# Side-Chain Substitutions in a Nanobody Directed at an SseB N-Terminal Domain Protein

The target was the SseB protein N-terminal domain-containing protein from *Methanobrevibacter*, and the binder was a nanobody. Residues are numbered sequentially along each chain.

Target sequence: MEINIEELKKVTLYCPTYKVDDDMNFIAFGDENNFKIAVFTTEEKYEAGYEYLKLDQQEQEYSLYTTDMELFIELAVNDDGFSGLIVNLPEDNMIVDSEKLASLK

Starting nanobody sequence: EVQLVESGGGLVQPGGSLRLSCTASGMISLILEMGWYRQAPGNQRELAATINYKGIITYADSVKGRFTISRDKNTVYLQMNSLKPEDTAVYYCHLDFLKNGRTLADYWGQGTQVTVSS

Folding the sequences together gives this model.
């Protein structure tokens, strides 16, 4: 089985964010020393997760941030508190550890 | 607690050259994009040149071929050649970055005057 690592780095990720003061924050689970970020692999998955997490019912307003896997690969190499991604809540609920992400660099 | 230290700029004759630099420091998890925006009197601030963490560079059409942006770690450089009076502006360094691993933030420098006049 051969994986094209350069294509994996370019996987589009749909990320809910919320604004605090002037900054936008990813949805993170855990604490400052061990947290995972919620991401989605399609707009359809993002919309399902938005509904599941009840983001329209929160005090904060949520907006879509799009990026790719390469951002999180770089984050895994550069930030010790980041421990991985939680992908496609609720249905897939797949964990991609930061050690796995860093290995793709 | 992020700082941008800008240098370069000044007065130069048309056809001359200047080199700007901007160094980011402080609590930065990942630099996402850095570069310069410029603002001439009476105008809106506009992009001049940026470089992101993937090495993708964007230039305004008005400077393409004359300006060159590059990055070394937390410092970006803008080499400005063949300067024209129309390039006269305050050049603001801009940083997009992640802080605390999960917060998308940006920061503007104080600006550096570039004046191209005979």
């Amino acid at each position: 089985m051969e994986i094209n690592i350069e294509e994996l780095k370019k996987v589009t990720l749909y990320c809910p964010t919320y604004k605090v003061d002037d900054d936008m924050n990813f949805i993170a689970f855990g604490d400052e020393n061990n947290f995972k970020i919620a991401v989605f692999t399609t707009e359809e998955k993002y919309e399902a997760g938005y509904e599941y997490l009840k983001l329209d019912q929160q005090e904060q307003e949520y907006s879509l941030y799009t990026t790719d896997m390469e951002l999180f690969i770089e984050l895994a190499v550069n930030d010790d508190g980041f421990s991985g991604l939680i992908v496609n809540l609720p249905e897939d609920n797949m964990i991609v550890d930061s050690e796995k992400l860093a290995s793709l660099k | 607690e992020v700082q941008l230290v800008e240098s370069g700029g000044g007065l130069v004759q048309p056809g001359g050259s200047l080199r700007l630099s901007c160094t980011a420091s402080g609590m930065i998890s990942l630099i996402l994009e850095m570069g310069w925006y410029r603002q001439a009197p009476g105008n809106q601030r506009e992009l001049a040149a940026t470089i992101n963490y993937k090495g993708i560079i964007t230039y305004a059409d008005s400077v393409k071929g004359r300006f060159t942006i590059s990055r070394d770690k937390n410092t970006v450089y803008l080499q400005m050649n063949s300067l024209k009076p129309e390039d006269t502006a305050v050049y603001y360094c801009h940083l997009d970055f992640l802080k605390n691993g999960r917060t998308l933030a940006d920061y503007w420098g104080q600006g550096t005057q570039v004046t191209v006049s005979s």

Every structure and every binding effect described here was calculated, not observed at the bench, and whether any of these designs really binds is unknown.

## 1. L32P

The first mutation was L32P, in the first complementarity-determining loop (CDR1) of the nanobody. In the starting design, which was also the first working design, Leu32 rested its aliphatic side chain against Leu71 on a helix of the target.

Against the starting design, L32P was predicted to lose on binding, and by a wide margin, so Leu32 was kept. The model did not place the proline variant reliably against the target, so no new contacts can be described. A plausible reason is that proline, with its small rigid ring, could not replace the flexible leucine side chain.

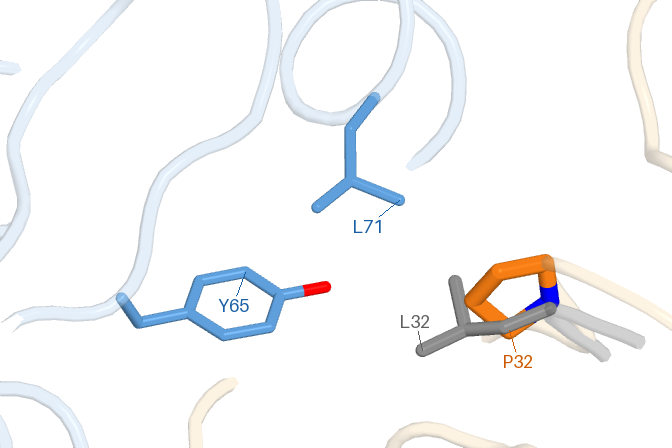
Close-up of L32P, with the old side chain in gray, the new one in orange, and the target's Tyr65 and Leu71 in blue. Each close-up shows one of several predicted models, with close polar atoms joined by dashes; a bond that most other predictions lack is treated as absent in the text.

## 2. T103P

The second design carried T103P, in the third loop (CDR3). Thr103 of the nanobody had lain against Asp23 and Asn25, both on a strand of the target, and its side chain had also hydrogen-bonded to Asn25.

Against the target, the T103P variant was predicted to perform far worse than the working design, which therefore stayed unchanged. Here too the model gave no dependable placement, and the fate of the individual contacts is unknown. What is certain is that proline has no side-chain hydroxyl, so the hydrogen bond to Asn25 could not have been kept; this probably contributed to the loss.

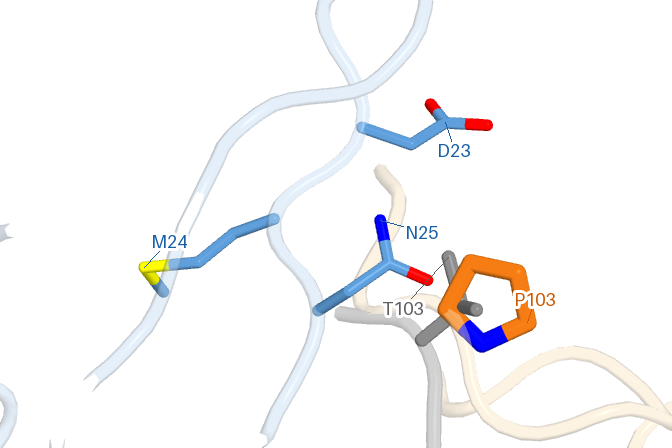
Close-up of T103P beside the target's Asp23, Met24 and Asn25.

## 3. K54I

The mutation K54I fell in the second loop (CDR2). Lys54 of the nanobody had formed a salt bridge with the target's Asp68 and had also lain against Glu70, so its positive charge sat among acidic residues.

It would seem from the prediction that K54I left affinity for the target lower, and Lys54 was retained. Ile54 still touched Glu70, and the nanobody's Leu30 gained a contact with the target's Leu75, but the salt bridge was gone. The likely reason is that an uncharged side chain had nothing to offer Asp68, and the added hydrophobic contact did not make up for it.

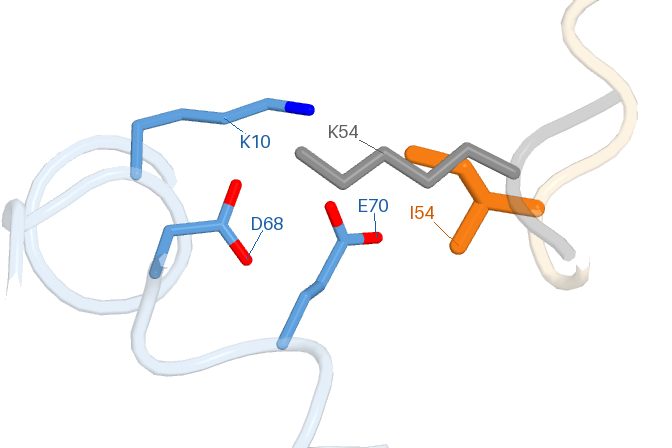
Close-up of K54I, with the target's Lys10, Asp68 and Glu70 drawn.

## 4. Y53E

Next came Y53E, also in CDR2. Tyr53 of the nanobody had spread its aromatic ring over the target's helix, touching Glu70, Leu71 and Glu74, and its hydroxyl had hydrogen-bonded to the backbone of Leu71.

With Y53E in place, predicted binding to the target was weaker than for the working design, and the mutation was not carried forward. Glu53 held no lasting contact with the target, and the nanobody's Leu32 also lost its contact with Leu71. The outcome is consistent with charge repulsion, since the new carboxylate faced a patch that already held Glu70 and Glu74.

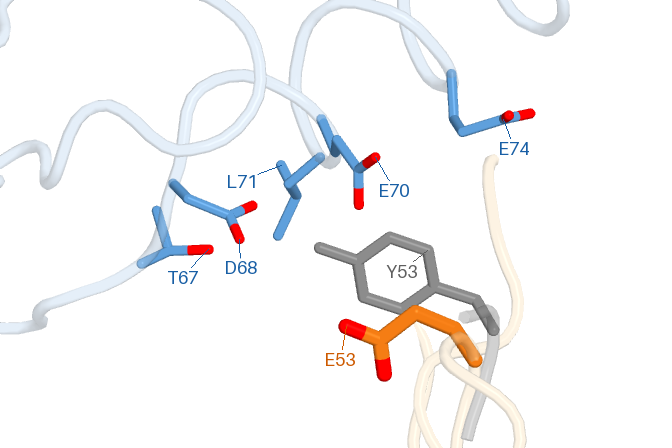
Close-up of Y53E, with the target's Thr67, Asp68, Glu70, Leu71 and Glu74 drawn.

## 5. L98Y

The mutation L98Y placed a larger, aromatic side chain in CDR3. Leu98 of the nanobody had made a single hydrophobic contact, with Leu75 on the target's helix.

The L98Y variant was predicted to be a weaker binder than the working design, so Leu98 remained. Taken alone, the new residue appeared to do more: Tyr98 kept Leu75, and it both touched and hydrogen-bonded to the target's Asp79. However, the nanobody's Ser29 lost its own hydrogen bond and packing at that same aspartate. The bulkier tyrosine probably displaced the serine, exchanging one polar contact for another.

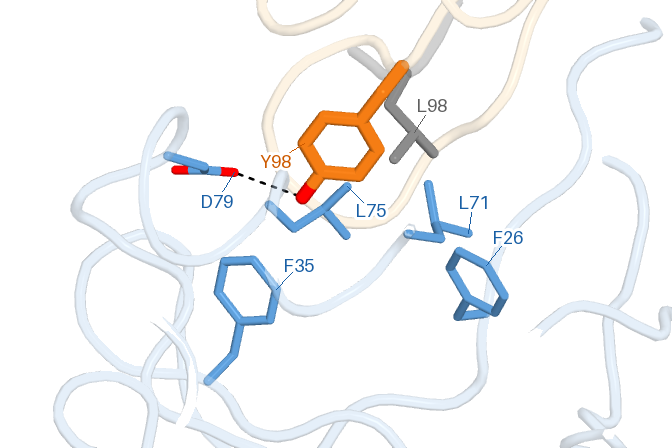
Close-up of L98Y, with the target's Phe26, Phe35, Leu71, Leu75 and Asp79 drawn.

## 6. L104Y

The sixth design carried L104Y, near the end of CDR3. Leu104 of the nanobody had paired with the target's Met24 through a backbone-to-backbone hydrogen bond, while its side chain had filled a hydrophobic site formed by Met24, Phe26 and Tyr65.

When L104Y was modelled, the complex with the target was strongly destabilized, and the working design was left as it was. The backbone pairing survived, but Tyr104 touched only Met24, losing Phe26 and Tyr65. At a distance, the nanobody's Leu32 lost its contact with Leu71, and Tyr53 lost its hydrogen bond to that residue's backbone. Tyrosine was probably too large for a site that had held leucine.

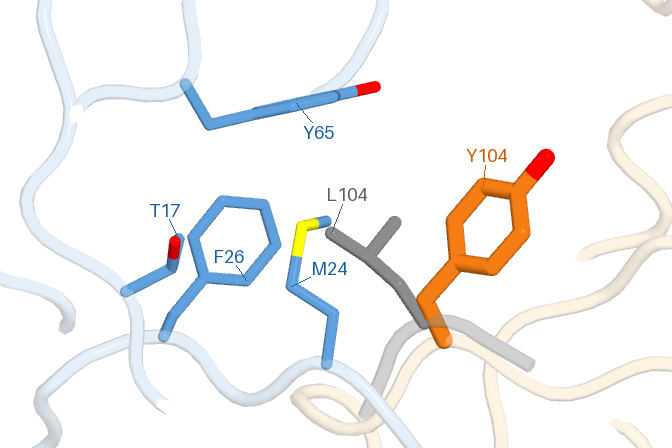
Close-up of L104Y, with the target's Thr17, Met24, Phe26 and Tyr65 drawn.

## 7. L30H

The mutation L30H returned to CDR1. Leu30 of the nanobody had lain against Glu74 on the target's helix, its only contact there.

Against the working design, L30H was predicted to lose on binding by a large margin, and Leu30 was kept. His30 still touched Glu74, whereas the nanobody's Tyr53 no longer did. This one lost contact seems too little to account for so large a drop. Histidine is more polar than leucine and may have been less suited to a site beside hydrophobic helix residues, but the contacts do not settle the matter.

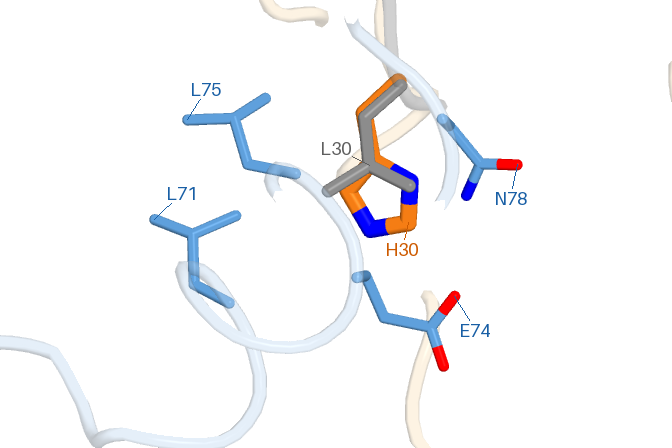
Close-up of L30H, with the target's Leu71, Glu74, Leu75 and Asn78 drawn.

## 8. L104T

Position 104 was then changed to a smaller, more polar residue, L104T. The working design still had Leu104, with its backbone pairing to the target's Met24 and its side chain against Met24, Phe26 and Tyr65.

Against the target, the L104T variant was predicted to perform far worse than the working design, and it was set aside. Thr104 kept the backbone pairing and added a side-chain hydrogen bond to the backbone of Met24, but all three hydrophobic contacts disappeared. The nanobody's Leu32 and Tyr53 again lost their interactions with Leu71. Threonine was probably too short and too polar to fill the site, and its extra hydrogen bond did not compensate.

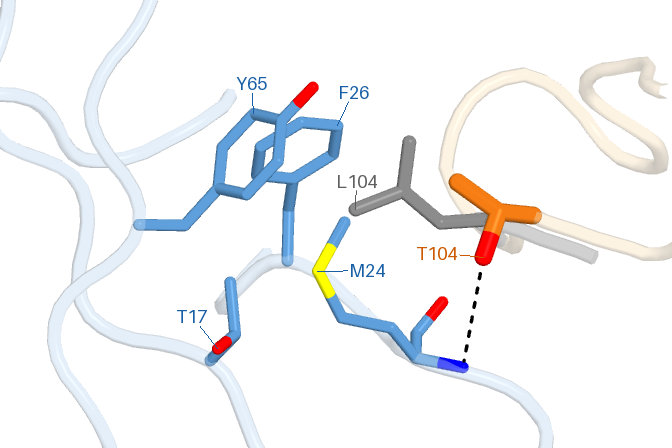
Close-up of L104T, with the target's Thr17, Met24, Phe26 and Tyr65 drawn.

## 9. Y53F

The mutation Y53F removed only a hydroxyl group from the CDR2 residue. Tyr53 of the nanobody had covered Glu70, Leu71 and Glu74 of the target, and that hydroxyl had bonded to the backbone of Leu71.

It would seem from the prediction that Y53F left affinity for the target higher, and the mutation was carried forward into the working design. Phe53 touched the same three helix residues, without the hydrogen bond. The contact list alone does not explain a gain. One possible reading is that burying the polar hydroxyl had cost more than its hydrogen bond returned.

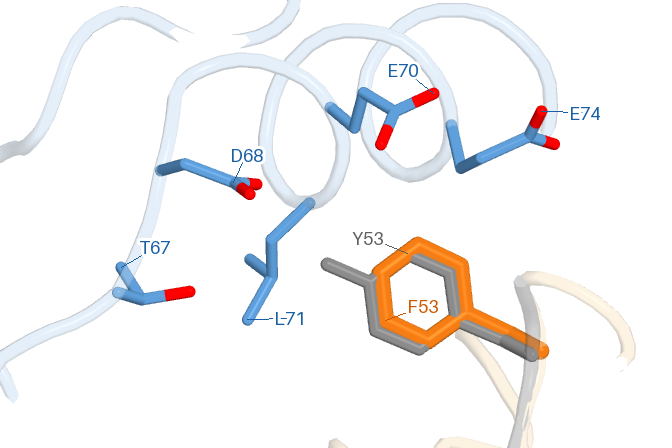
Close-up of Y53F, with the target's Thr67, Asp68, Glu70, Leu71 and Glu74 drawn.

## 10. L104I

With Phe53 now in the working design, L104I exchanged one aliphatic side chain for another of the same size. Leu104 of the nanobody had retained its backbone pairing with the target's Met24 and its packing against Met24, Phe26 and Tyr65.

With L104I in place, predicted binding to the target was about the same as for the working design, and leucine was kept. Ile104 reproduced every one of those contacts. The likely reason is simple: the two residues are equally hydrophobic and equal in size, and the site seemed to accept either shape.

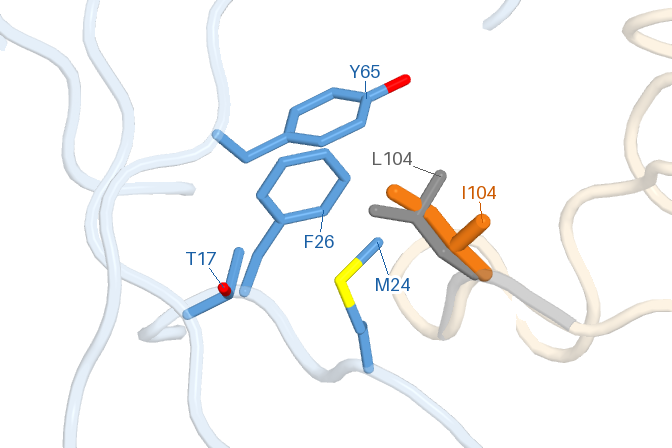
Close-up of L104I, with the target's Thr17, Met24, Phe26 and Tyr65 drawn.

## 11. L98I

The same exchange was then made earlier in CDR3, as L98I. In the working design, Leu98 of the nanobody touched Leu75 on the target's helix and Phe26 on a neighboring strand.

The L98I variant was predicted to be a stronger binder than the working design, and it became the new one. Ile98 kept Leu75 but exchanged Phe26 for Leu71, and the nanobody's Leu30 gained a contact with Leu75. Since leucine and isoleucine differ only in branching, the improvement probably came from a better fit of shape against the helix.

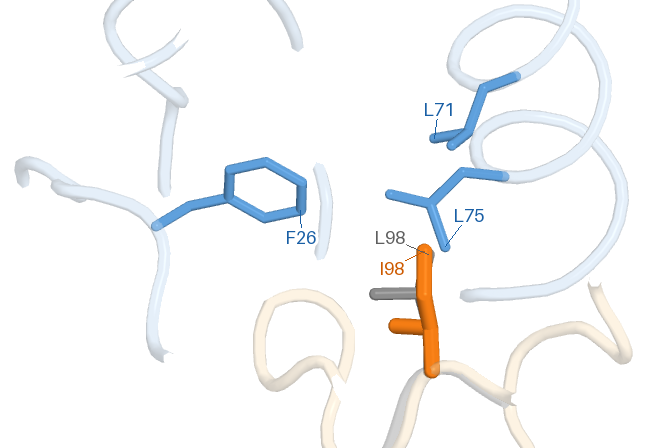
Close-up of L98I, with the target's Phe26, Leu71 and Leu75 drawn.

## 12. L32Y

The mutation L32Y brought an aromatic residue to the CDR1 position examined first. Leu32 of the nanobody still rested against the target's Leu71.

When L32Y was modelled, the complex with the target was predicted to be strongly destabilized, and Leu32 stayed in place. No trustworthy arrangement of the variant was obtained, so its contacts cannot be compared with those of leucine. Tyrosine is much larger than leucine and carries a polar hydroxyl, and either property may have been poorly tolerated there.

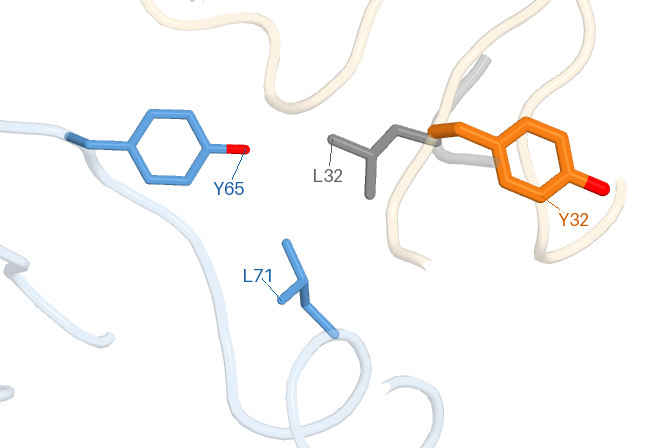
Close-up of L32Y, laid onto the earlier design's pose, with the target's Tyr65 and Leu71 drawn.

## 13. K54S

The mutation K54S replaced the CDR2 lysine with a short, neutral, polar residue. Lys54 of the nanobody had kept its salt bridge with the target's Asp68 and its contact with Glu70.

Against the working design, K54S was predicted to lose on binding, and lysine was retained. Ser54 hydrogen-bonded to Glu70, but its interaction with Asp68 was gone. As with isoleucine at this position, the probable cause was the loss of positive charge beside acidic target residues; a single neutral hydrogen bond was a weaker substitute.

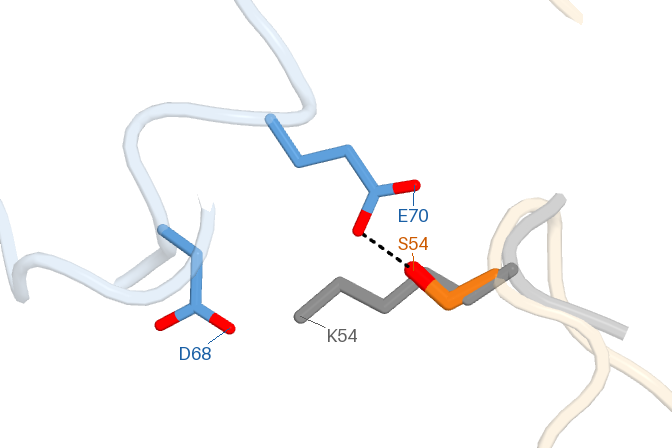
Close-up of K54S, with the target's Asp68 and Glu70 drawn.

## 14. G101S

The mutation G101S gave a side chain to a CDR3 position that had none. Gly101 of the nanobody had contributed only a backbone hydrogen bond to Asp79, in a loop of the target.

Against the target, the G101S variant was predicted to perform better than the working design, and Ser101 was carried forward. The serine side chain hydrogen-bonded to Asp79 and also touched Gly81 and Phe82 in the same loop region, while the nanobody's Leu30 gained a contact with Asn78. The small hydroxyl-bearing side chain probably suited this site because it could satisfy the aspartate while adding some contact surface.

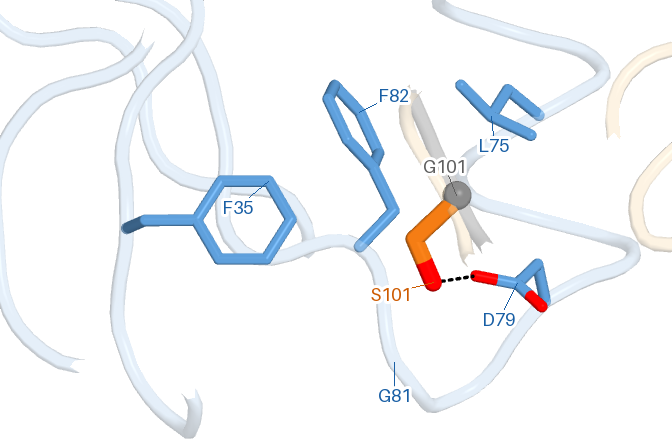
Close-up of G101S, with the target's Phe35, Leu75, Asp79, Gly81 and Phe82 drawn.

## 15. S101P

Position 101 was changed again, this time by S101P. Ser101 was now part of the working design, with its hydrogen bond to the target's Asp79 and its contacts with Gly81 and Phe82.

It would seem from the prediction that S101P left affinity for the target much lower, and serine was kept. Pro101 moved to Glu32 and Phe35 of the target. The nanobody's Asn100 gained contacts with Glu32 and Asp79, but Lys99 lost its salt bridge with Asp23, Arg102 lost a side-chain bond to the backbone of Phe26, and Leu30 lost Asn78. Proline's rigidity probably forced the loop into a different arrangement.

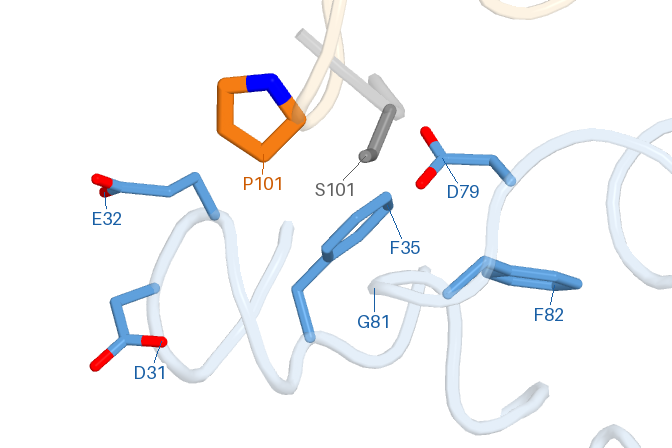
Close-up of S101P, with the target's Asp31, Glu32, Phe35, Asp79, Gly81 and Phe82 drawn.

## 16. K99N

The mutation K99N removed a positive charge from CDR3. Lys99 of the nanobody had formed a salt bridge with Asp23, on a strand of the target.

With K99N in place, predicted binding to the target was far weaker than for the working design, which was left unaltered. Asn99 made only a marginal contact with Asp79. The nanobody's Ala105 came up against Asp23, but Lys54 lost a salt bridge with Glu70, Ser101 lost its hydrogen bond to Asp79, and Leu30 lost Asn78. Asparagine is shorter and uncharged, and so probably could not replace lysine opposite the aspartate.

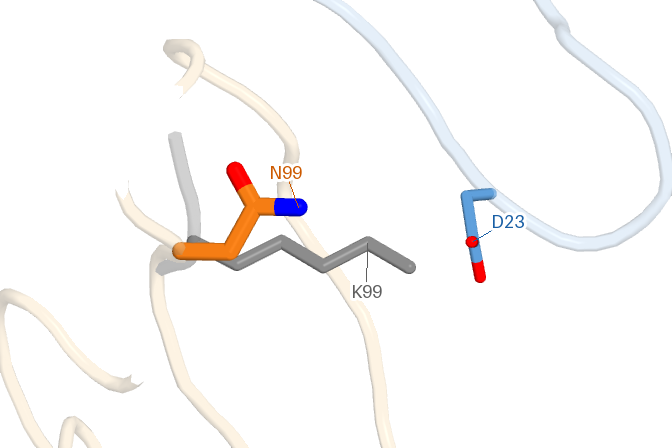
Close-up of K99N, with the target's Asp23 drawn.

## 17. R102Y

The mutation R102Y exchanged a long charged residue in CDR3 for an aromatic one. Arg102 of the nanobody had paired backbone to backbone with the target's Phe26, and its side chain had hydrogen-bonded to Tyr18 and to the backbone of Phe26 while lying against Phe35.

The R102Y variant was predicted to be a weaker binder than the working design, and arginine was retained. Tyr102 kept the backbone pairing, touched Ala28, Phe35 and Ile37, and hydrogen-bonded to the backbone of Phe35. The side-chain bonds to Tyr18 and Phe26 were lost. The wider hydrophobic contact apparently did not repay the loss of arginine's polar interactions.

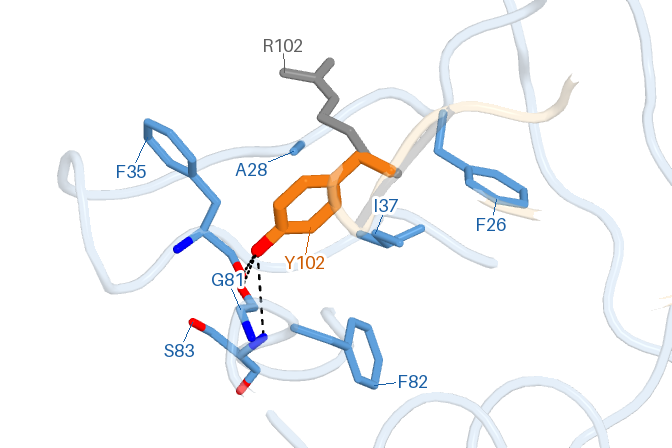
Close-up of R102Y, with the target's Phe26, Ala28, Phe35, Ile37, Gly81, Phe82 and Ser83 drawn.

## 18. F53D

The mutation F53D put a short acidic residue at the CDR2 position now held by phenylalanine. Phe53 of the nanobody had covered Glu70, Leu71 and Glu74 on the target's helix.

When F53D was modelled, the complex with the target was predicted to be destabilized, and Phe53 was kept. Asp53 formed no stable contact with the target, although the nanobody's Thr103 gained one with Asn25. As with glutamate earlier, a negative charge close to Glu70 and Glu74 was probably unfavorable.

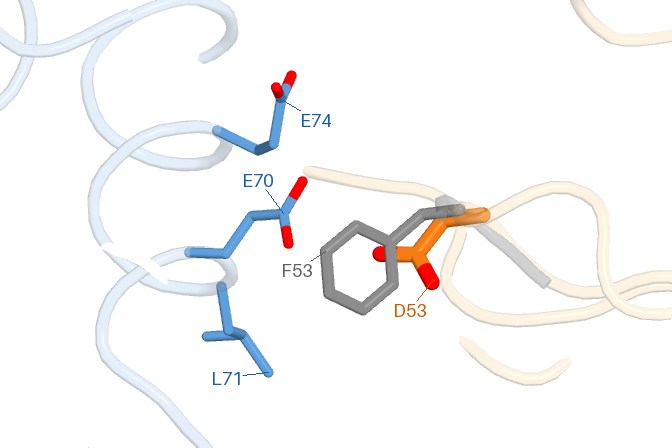
Close-up of F53D, with the target's Glu70, Leu71 and Glu74 drawn.

## 19. L32Y on the later background

The mutation L32Y was modelled a second time, now with Phe53, Ile98 and Ser101 all present in the nanobody. Leu32 was still in contact with the target's Leu71.

Against the working design, L32Y was again predicted to lose on binding by a wide margin, and leucine remained. The variant's position against the target was once more too uncertain to interpret. The added serine had not made the larger, more polar tyrosine acceptable at this position.

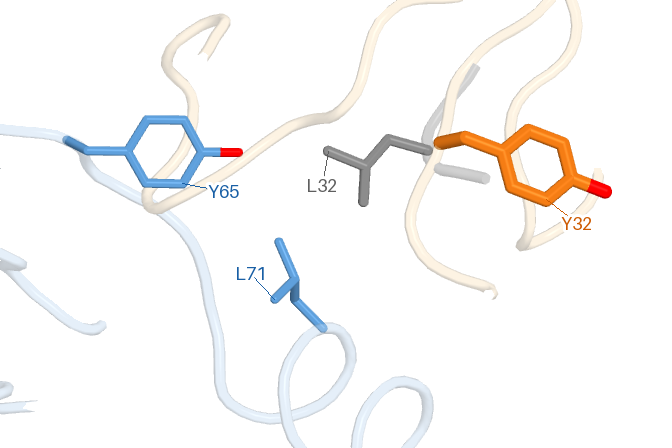
Close-up of L32Y, laid onto the earlier design's pose, with the target's Tyr65 and Leu71 drawn.

## The resulting design

The best design overall was the starting nanobody with Y53F + L98I + G101S. It was predicted to bind far more strongly than the start, and its modelled interface was confident.

Final nanobody sequence: EVQLVESGGGLVQPGGSLRLSCTASGMISLILEMGWYRQAPGNQRELAATINFKGIITYADSVKGRFTISRDKNTVYLQMNSLKPEDTAVYYCHLDFIKNSRTLADYWGQGTQVTVSS

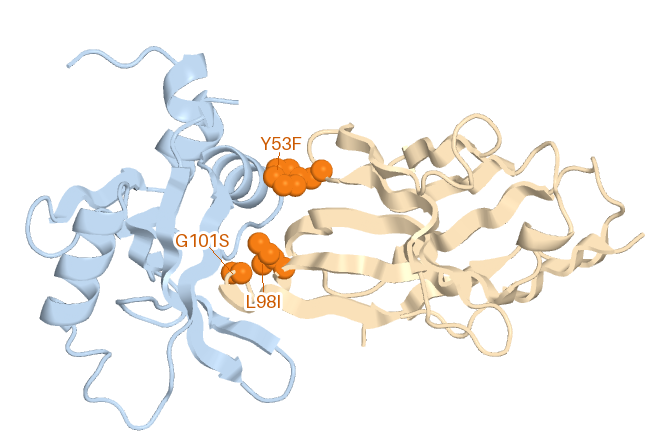
The whole final complex, with the target in pale blue, the binder in pale orange, and the side chains that differ from the start shown as orange spheres.

## What this target wants from a binder

The predictions favor a hydrophobic center flanked by positive charge. Against the target's helix, position 53 of the nanobody should be aromatic, with phenylalanine preferred to tyrosine; both acidic residues tried there were predicted to weaken binding. Position 98 favors isoleucine over leucine, and tyrosine did worse. Position 32 should remain leucine, since proline and tyrosine both brought large predicted losses, though without reliable models to show why. Leucine is also the safer choice at position 30, where only histidine was tried.

Against the target's strands, position 104 needs a mid-sized aliphatic side chain: leucine and isoleucine were equivalent, while tyrosine and threonine fared far worse. Lysine is favored at position 54, near Asp68 and Glu70, and at position 99, opposite Asp23; none of the neutral replacements sufficed. Arginine at position 102 was preferred to tyrosine, the only alternative examined.

Beside Asp79, position 101 favors a small serine over glycine. Proline is best avoided there, and also at positions 32 and 103. More generally, a new contact was not a reliable sign of improvement, because several variants gained one while losing a more valuable interaction elsewhere.